# A minibinder against a gammaproteobacterial polyketide cyclase/dehydrase

The starting design is a helical minibinder of 69 residues that sits against a polyketide cyclase/dehydrase from Gammaproteobacteria, mainly through its third helix. All structures and outcomes here come from computation, with nothing measured at the bench.

Target sequence: MKKSYLSIPLLAFLFVTVAYAHGPVRQKVEEQITINAPAQKVWGIIKEYGDASWLPAVKSTDAKGGNTEGSIRVLTLQDGGTITEELKKYDEGKMSFAYKITDMSAAKTINHAGADVKVPVLPVDNYAASIDLEAKGETTVVTWKAGFYRAYTNNNPPPEMNEEAANTAVIGIFKAGLENLKKLAEK

Starting binder: NKERRDYLKKMLKNFAENYGLSEKEKAEAFAILEEVIAEMPEGQNNPASYRIAFYPFLARFYEYINKQQ

A model of the two together, with the target as the first chain:
Amino acid sequence: MKKSYLSIPLLAFLFVTVAYAHGPVRQKVEEQITINAPAQKVWGIIKEYGDASWLPAVKSTDAKGGNTEGSIRVLTLQDGGTITEELKKYDEGKMSFAYKITDMSAAKTINHAGADVKVPVLPVDNYAASIDLEAKGETTVVTWKAGFYRAYTNNNPPPEMNEEAANTAVIGIFKAGLENLKKLAEK
Amino acid sequence: NKERRDYLKKMLKNFAENYGLSEKEKAEAFAILEEVIAEMPEGQNNPASYRIAFYPFLARFYEYINKQQ
């Protein structure tokens, strides 16, 4: 008798809570590379927040504020889109910084479910990331992490703005950037 | 899809000019892009989807570049 009561109310409560939890899931990307160069050399390539020329996806950078928290950089991508990023933390001694995206240009506008939707040039929302270097004697481990949502936060995202699109884009940028950093540092 | 292919090839041409790729690097970049295009699902004719494919291409291309060292 008591077992039936407990099972029914608990199951109904859990079913109701599950039924209302339909928001996008925060994605996490972590990419790592080992570079056969001392950490000071690797850090020297990336330490200027306003200079993202080491990123192959980036055509140019327009920046203000240097390495001070709150500094803004505007990245122009190779395809002409822009991403605006704010420096959130900078630690020279730890060879680490964290940043977030604050604005992006639209790649295009699409019609989805009867509404006009702007597709951002990087199909993410609430993107925050960090780059951290760890010295391993004459080598360096670089870790680049990000958290974000898909750009279309309502249900039934278009394929351009779904979780796969978001993860594919961020992973691609991170891997390309880390491989180019390795190339530059190991010259 | 011809329109998808043409769009991505235009992006590659611009990338190759901006980065100053050698002729050997251009040929390999083009080959890698064709592989990425072939792996794309049969899809809508949508340029935003084509842009997203460019990032996996960059990742594979730089992996190739580092293997040549």
């Amino acid at each position: 008798m008591k077992k039936s009561y407990l099972s029914i109310p608990l199951l109904a409560f859990l079913f109701v809570t599950v039924a209302y939890a339909h928001g996008p899931v925060r994605q996490k990307v972590e990419e790592q590379i080992t570079i056969n160069a001392p950490a000071q050399k690797v850090w020297g390539i990336i330490k200027e927040y306003g200079d993202a020329s080491w990123l192959p996806a980036v055509k140019s950078t327009d920046a203000k504020g240097g390495n001070t928290e709150g500094s803004i950089r505007v990245l122009t991508l190779q395809d002409g889109g822009t991403i605006t990023e704010e420096l959130k933390k900078y630690d020279e001694g730890k060879m680490s910084f964290a940043y977030k995206i604050t604005d992006m240009s639209a790649a295009k506008t699409i019609n989805h479910a009867g509404a006009d939707v702007k597709v951002p040039v990087l199909p993410v929302d609430n993107y925050a990331a960090s780059i951290d270097l760890e010295a391993k004697g004459e080598t360096t481990v670089v870790t680049w992490k990000a958290g974000f949502y898909r750009a279309y936060t309502n249900n039934n995202p278009p394929p351009e703005m779904n979780e796969e699109a978001a993860n594919t884009a961020v992973i691609g940028i991170f891997k390309a950037g880390l491989e180019n950093l390795k190339k530059l540092a190991e010259k | 899809n011809k329109e998808r292919r043409d769009y991505l090839k235009k992006m590659l041409k611009n990338f190759a000019e901006n980065y100053g790729l050698s002729e050997k690097e251009k040929a390999e970049a083009f080959a890698i892009l064709e592989e990425v295009i072939a792996e794309m699902p049969e899809g809508q004719n949508n340029p935003a989807s084509y842009r997203i494919a460019f990032y996996p291409f960059l990742a594979r291309f730089y992996e190739y570049i580092n293997k040549q060292q």

Binder helix 3 runs along a target helix, with binder Tyr55 lying over target Ala169, Gly172 and Ile173. Near its beginning, binder Arg51 forms a salt bridge with target Asp79. Toward its end, binder Tyr62, Glu63 and Asn66 gather around target Glu179. Binder helix 1 meets the target loop carrying Gln78 and Asp79.

Each round makes replacements in the template, meaning the best design so far, and is compared with it.

## Along helix 3

Round 1. The p.Glu63Asp variant is predicted to lose affinity. Binder Glu63 rests against target Glu179 despite their like charges, and with Asp the complex has no reliable placement. Asp keeps the negative charge on a shorter side chain and favors helices less, so it may sacrifice contact without relieving the repulsion. Glu63 stays.

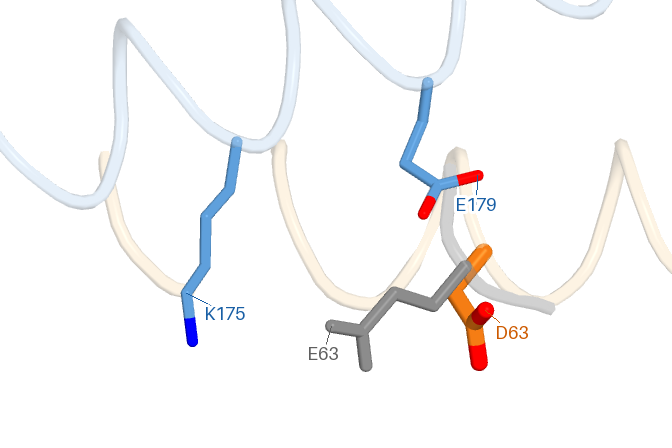
Close-up of p.Glu63Asp near target Lys175 and Glu179, with the old side chain gray, the new one orange and target residues blue. Each close-up shows one of several predicted models, with close polar atoms joined by dashes; the description keeps to bonds found in a majority of the models.

Round 2. In this model, p.Arg51Gln + p.Gln69His appears to leave the binder worse at binding the target, and its position becomes uncertain. Besides pairing with target Asp79, binder Arg51 touches Ala107 and Val121, whereas the terminal Gln69 only grazes target Lys183. Neutral Gln cannot make the salt bridge, which is the likelier cause, though the replacements are not separated. Neither is kept.

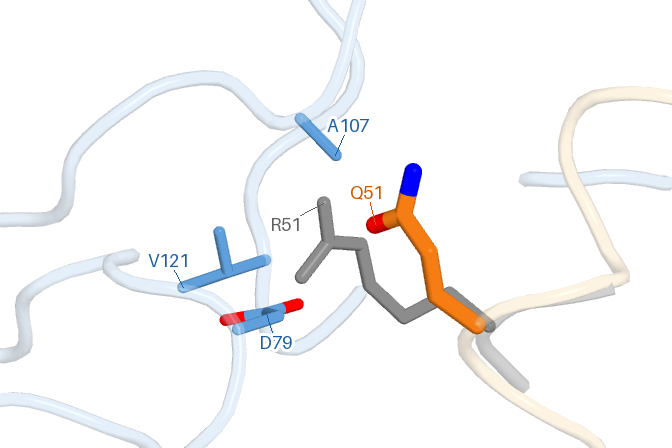
Position 51 in p.Arg51Gln, with target Asp79, Ala107 and Val121.

Round 3. The prediction for p.Tyr55Ala + p.Asn66Val is severely impaired binding, with no dependable docking. Binder Tyr55 covers a nonpolar patch on the target helix and hydrogen-bonds to the Val121 backbone, while Asn66 bonds to both backbone and side chain of target Glu179. Ala removes the ring and Val removes the amide, so either could be responsible. The template is unchanged.

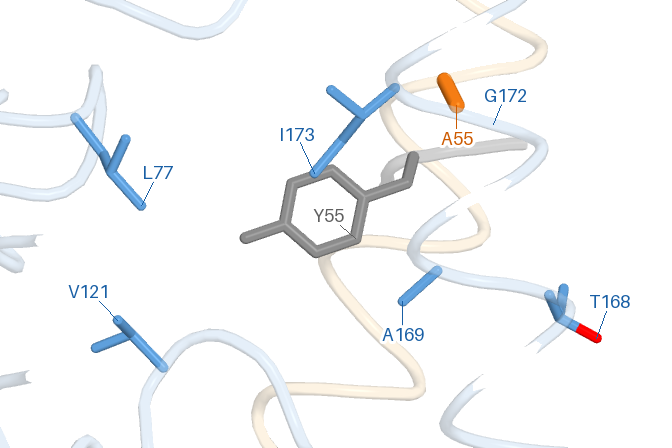
The p.Tyr55Ala site, with target Val121, Ala169, Gly172 and Ile173.

## Helix 1 and the start of helix 3

Round 4. Assuming the binder acquires p.Tyr19Arg + p.Ala48Leu, the complex is expected to be much more stable. Binder Tyr19 has no consistent partner, but Arg19 lies against target Pro56 and hydrogen-bonds to the backbone of Ser53, Leu55 and Val58. A long side chain tipped with hydrogen-bond donors suits a loop's exposed carbonyls. Neighboring binder Asn18 also gains a bond to the target Lys59 backbone.

In helix 3, binder Leu48 keeps Ala's contacts with target Lys108 and Glu160 and extends to the nonpolar Val119. Both replacements could contribute, and both enter the template.

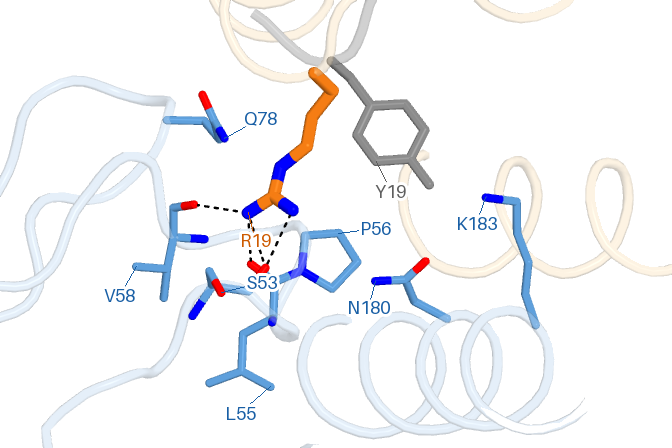
Close-up of p.Tyr19Arg beside target Ser53, Leu55, Pro56 and Val58.

## The middle of helix 3

Round 5. When p.Tyr55Trp is introduced into the template, predicted binding is greatly weakened. Binder Trp55 still touches target Ala169 and Ile173, but leaves Gly172 and reaches Ala57 and Leu77. The backbone hydrogen bonds from binder Arg51 to target Val121 and from binder Asn18 to target Lys59 disappear. The larger ring seems to fit differently and unsettle its surroundings, so Tyr55 stays.

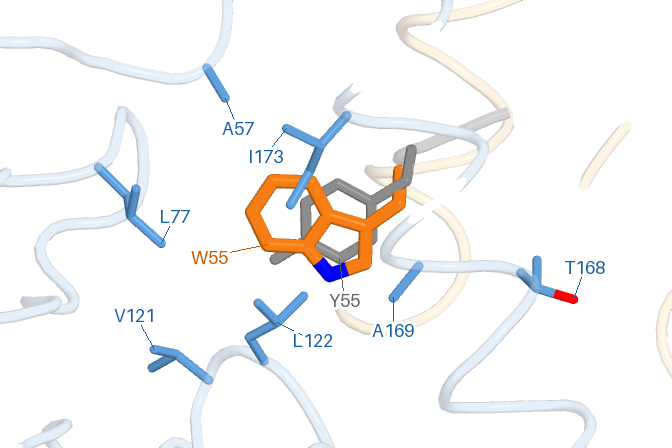
The p.Tyr55Trp replacement among target Ala57, Leu77, Ala169 and Ile173.

## Position 19 and the target's Pro56 loop

Round 6. The p.Arg19Tyr + p.Gln69Lys variant is predicted to lose a great deal of affinity, and it finds no convincing placement. Tyr at binder position 19 lacks the donors Arg offers the target loop, while Lys69 puts a positive charge near target Lys183. Leu48 is still present and cannot offset this pair, but the blame cannot be divided. Both are dropped.

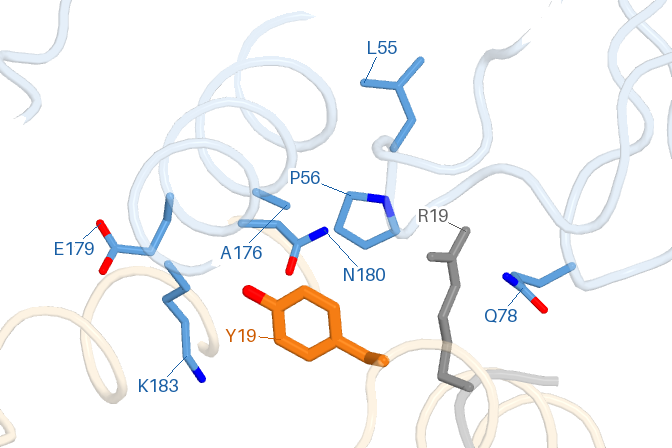
Position 19 in p.Arg19Tyr, with target residues including Leu55, Pro56 and Gln78.

Round 7. In this model, p.Arg19Met + p.Gly43Ser appears to leave the binder about as good at binding as before. Binder Met19 makes no lasting target contact, and Asn18 loses its bond to target Lys59. Meanwhile Ser43, in a binder loop, brushes target Pro159, and binder Tyr62 picks up target Glu179. These modest gains do not readily explain the tie, which shows that Arg19's bonds are dispensable in at least one combination. The template keeps Arg19 and Gly43.

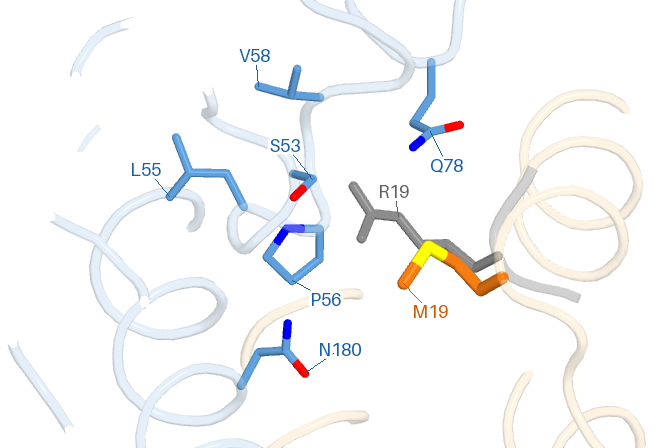
Close-up of p.Arg19Met near target Ser53, Leu55, Pro56 and Val58.

## The face toward target Lys175 and Glu179

Round 8. Modelling of p.Ala59Leu + p.Asn66Ser gives strongly impaired binding. Binder Leu59 touches target Lys175 as Ala does, but the shorter Ser66 hardly reaches target Glu179 and loses Asn's hydrogen bonds. The whole binder shifts, taking Arg51 away from target Val121, and a new salt bridge from binder Glu25 to target Lys183 fails to compensate. Crowding at position 59, lost bonds at 66, or both could be behind this. Neither replacement is retained.

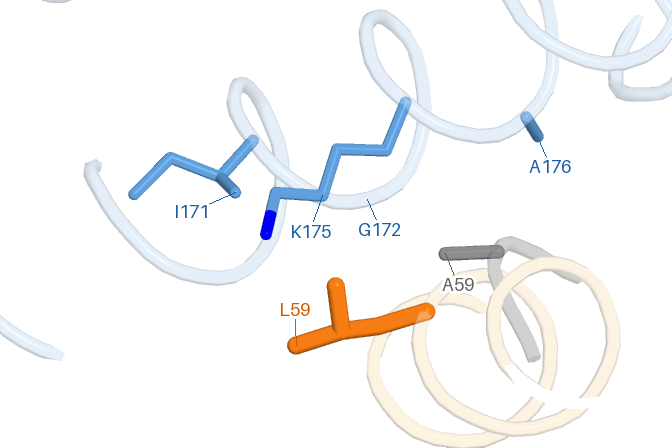
The p.Ala59Leu site facing target Gly172, Lys175 and Ala176.

## Helix 1 at the Pro56 loop

Round 9. With p.Arg19Gln, the complex is expected to be less stable. Binder Gln19 is polar but shorter and uncharged, and makes none of Arg's bonds to the target loop. Binder Asn18 also loses contacts with target Lys59 and Gln78. This single replacement suggests that Arg19 helps seat helix 1, although similar losses are tolerated with Met19 and Ser43. Arg19 remains.

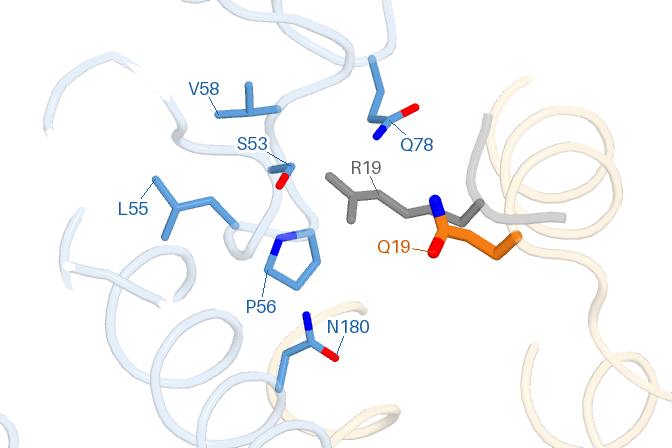
Position 19 in p.Arg19Gln, with target Ser53, Leu55, Pro56 and Val58.

## The aromatic positions 55 and 62

Round 10. Introducing p.Tyr55Leu + p.Ile65Leu sharply weakens predicted binding. Binder Leu55 touches the same target Ala169, Gly172 and Ile173 as Tyr, and Leu65 still meets target Lys183, so the local contacts explain little. Farther off, binder Asn18 loses its hydrogen bonds to target Lys59 and Gln78. A branched side chain may seat the binder differently from a flat ring, but Leu65 could share the blame. Both are discarded.

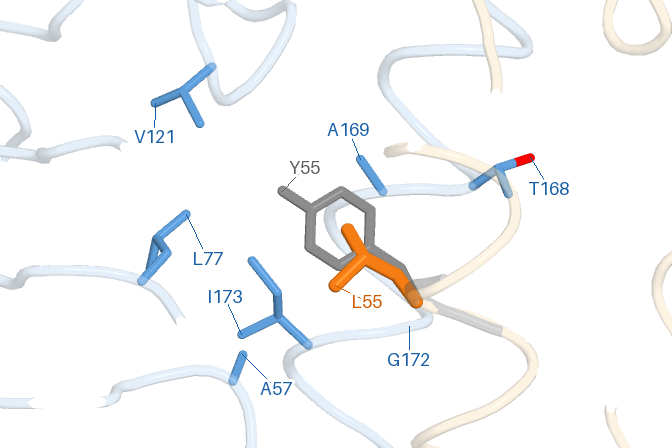
The p.Tyr55Leu replacement over target Ala169, Gly172 and Ile173.

Round 11. The p.Tyr55His variant suffers a large predicted loss of affinity and cannot be placed reliably. His is aromatic but smaller and more polar than Tyr, so it probably covers the target's Ala169, Gly172 and Ile173 patch poorly. The template keeps Tyr55.

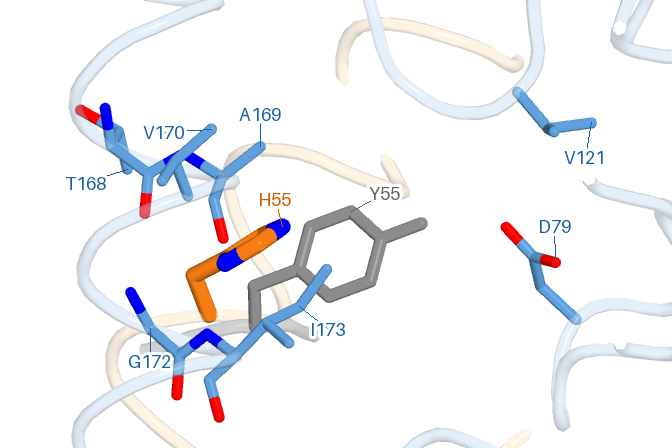
The p.Tyr55His variant laid onto the template's pose, near target Ala169, Gly172 and Ile173.

Round 12. In this model, p.Tyr62Val + p.Gln69Arg appears to leave the binder far worse at binding. Binder Tyr62 spans target Pro56 in the loop and Asn180 in the helix, while Val62 touches only the helix, at Ala176, Glu179 and Asn180. Binder Arg69 brings a like charge close to target Lys183, and in helix 1, Arg19 loses its bond to target Ser53. Both the lost span and the repulsion are plausible causes, and neither replacement is kept.

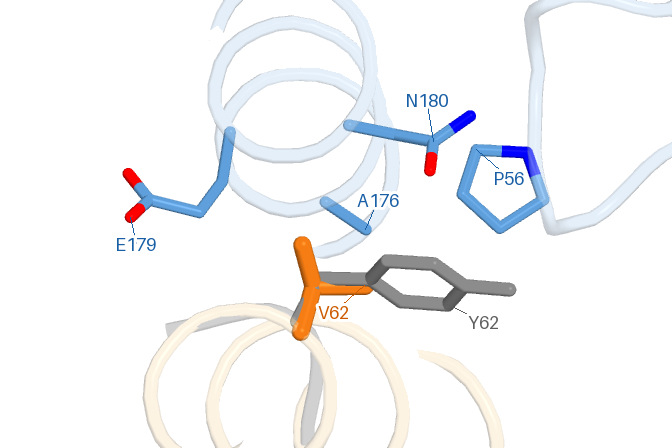
Close-up of p.Tyr62Val with target Pro56, Ala176, Glu179 and Asn180.

Round 13. The computed result for p.Tyr55Thr is heavily impaired binding, with no trustworthy arrangement of the complex. Thr is short and branches next to the backbone, which suits helices poorly, and it probably cannot reach across the target patch that binder Tyr55 covers. Tyr stays.

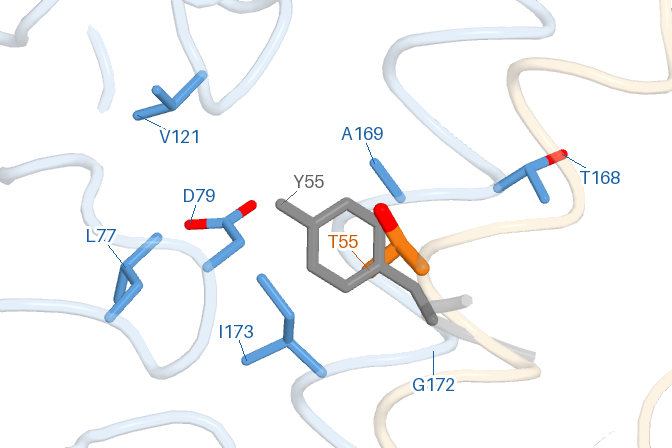
Position 55 in p.Tyr55Thr, facing target Ala169, Gly172 and Ile173.

Round 14. Should the binder acquire p.Tyr55Ser, the complex is predicted to be far less stable, again without a settled position. Like Thr, Ser offers a hydroxyl but no ring to bury against the target helix. Together with Trp and His, this suggests that binder position 55 depends on both size and nonpolar surface. The template is unchanged.

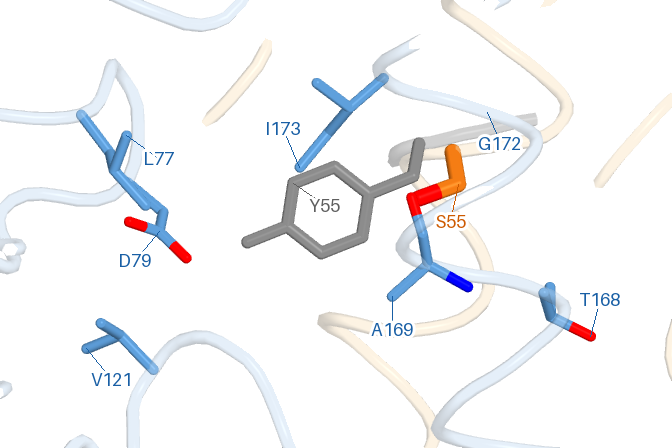
The p.Tyr55Ser variant overlaid on the template's pose, with target Ala169, Gly172 and Ile173.

Round 15. When p.Tyr62Lys goes into the template, modelled binding is greatly weakened and the docking becomes uncertain. Lys might in principle pair with nearby target Glu179, but a flexible, charged chain seems a poor substitute for a broad ring between target Pro56 and Asn180. This round isolates the value of binder Tyr62, which stays.

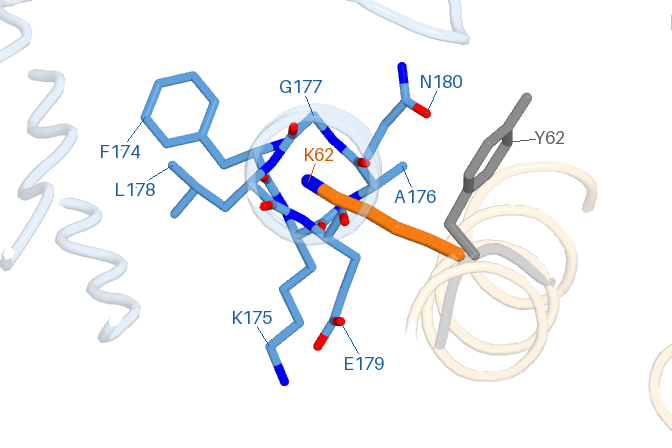
The p.Tyr62Lys variant set on the template's pose, beside target Lys175, Ala176, Glu179 and Asn180.

Round 16. The p.Arg19Ile + p.Tyr62His variant is expected to lose much of its affinity, and no clear binding position emerges. Both binder positions normally touch target Pro56. Ile cannot hydrogen-bond to that loop through its side chain, and His has less reach than Tyr, so the pair may loosen the loop contact from both sides. Their separate effects are unknown, and both are dropped.

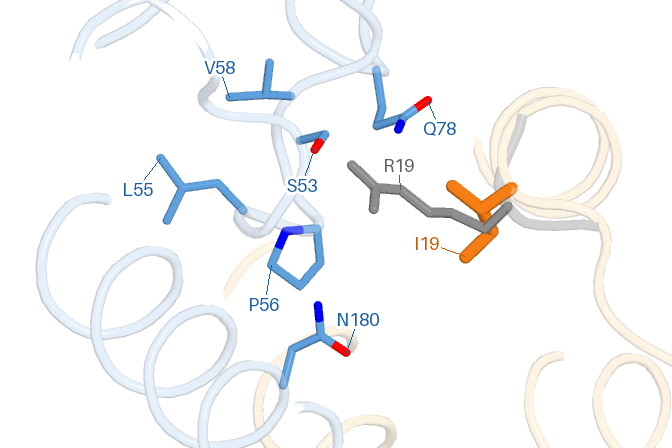
Position 19 of the p.Arg19Ile variant laid onto the template's pose, with target Ser53, Leu55, Pro56 and Val58.

## Around the central turns of helix 3

Round 17. In this model, p.Ile52Val + p.Ala59Met appears to make the binder worse at binding. Binder Ile52 rests on target Ala165 and Thr168, while the smaller Val only skims Thr168. Met59 still meets target Lys175, but binder Tyr55 loses target Gly172 and binder Arg51 loses its Val121 bond. Too little bulk at 52 or too much at 59 could disturb the fit between the helices. Neither is adopted.

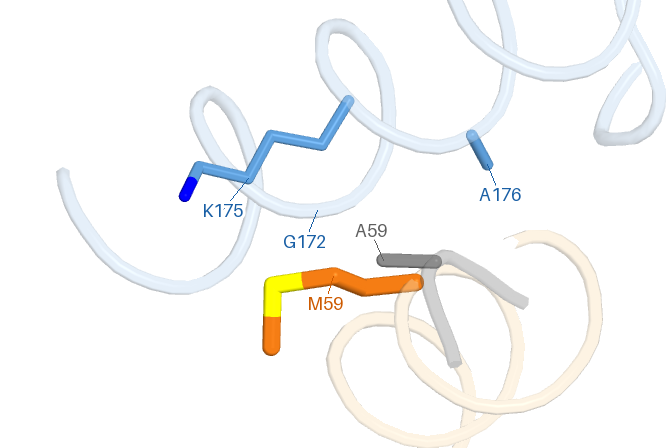
The p.Ala59Met site opposite target Gly172, Lys175 and Ala176.

Round 18. The prediction for p.Tyr50Leu is improved binding. Neither Tyr nor Leu at binder position 50 makes a sustained target contact, so the contacts do not explain the gain. Leu favors helices and might steady the beginning of helix 3, but that is conjecture. Leu50 joins the template.

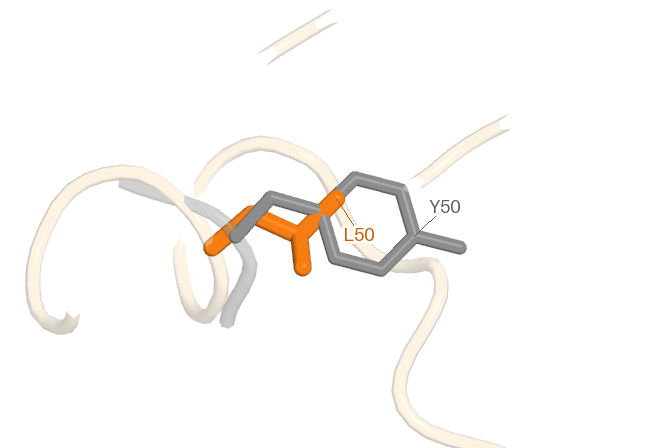
Close-up of p.Tyr50Leu, with no target residue near enough to be drawn.

## What the target wants

The best design carries p.Tyr19Arg + p.Ala48Leu + p.Tyr50Leu. It is predicted to bind far better than the starting design, and its interface is modelled with confidence.

Final binder: NKERRDYLKKMLKNFAENRGLSEKEKAEAFAILEEVIAEMPEGQNNPLSLRIAFYPFLARFYEYINKQQ

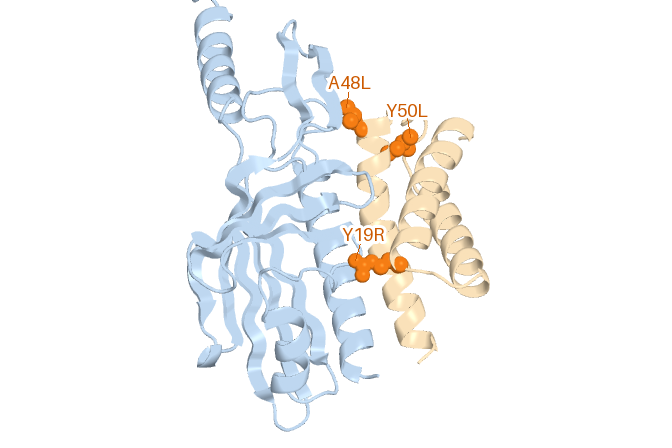
The whole final complex, with the target pale blue, the binder pale orange and side chains that differ from the start as orange spheres.

The predictions most clearly favor tyrosines at binder positions 55 and 62. Tyr55 covers target Ala169, Gly172 and Ile173, and Tyr62 links target Pro56 with Asn180. Every variant that replaces either fares far worse.

Around them, they favor the long donor side chain of binder Arg19 at the target's Pro56 loop, although Met ties when paired with Ser43. Glu is preferred to Asp at binder position 63, and Leu to Tyr at the noncontacting position 50.

Evidence from paired replacements is less certain. It supports nonpolar binder Leu48 by target Val119, positive Arg51 against target Asp79, Ile52 on the target helix, small Ala59, and the Asn66 amide at target Glu179.

The things to avoid, on these predictions, are altering either tyrosine, shortening the polar side chains that reach the target and, more tentatively, adding bulk at binder position 59 or positive charge at position 69 beside target Lys183.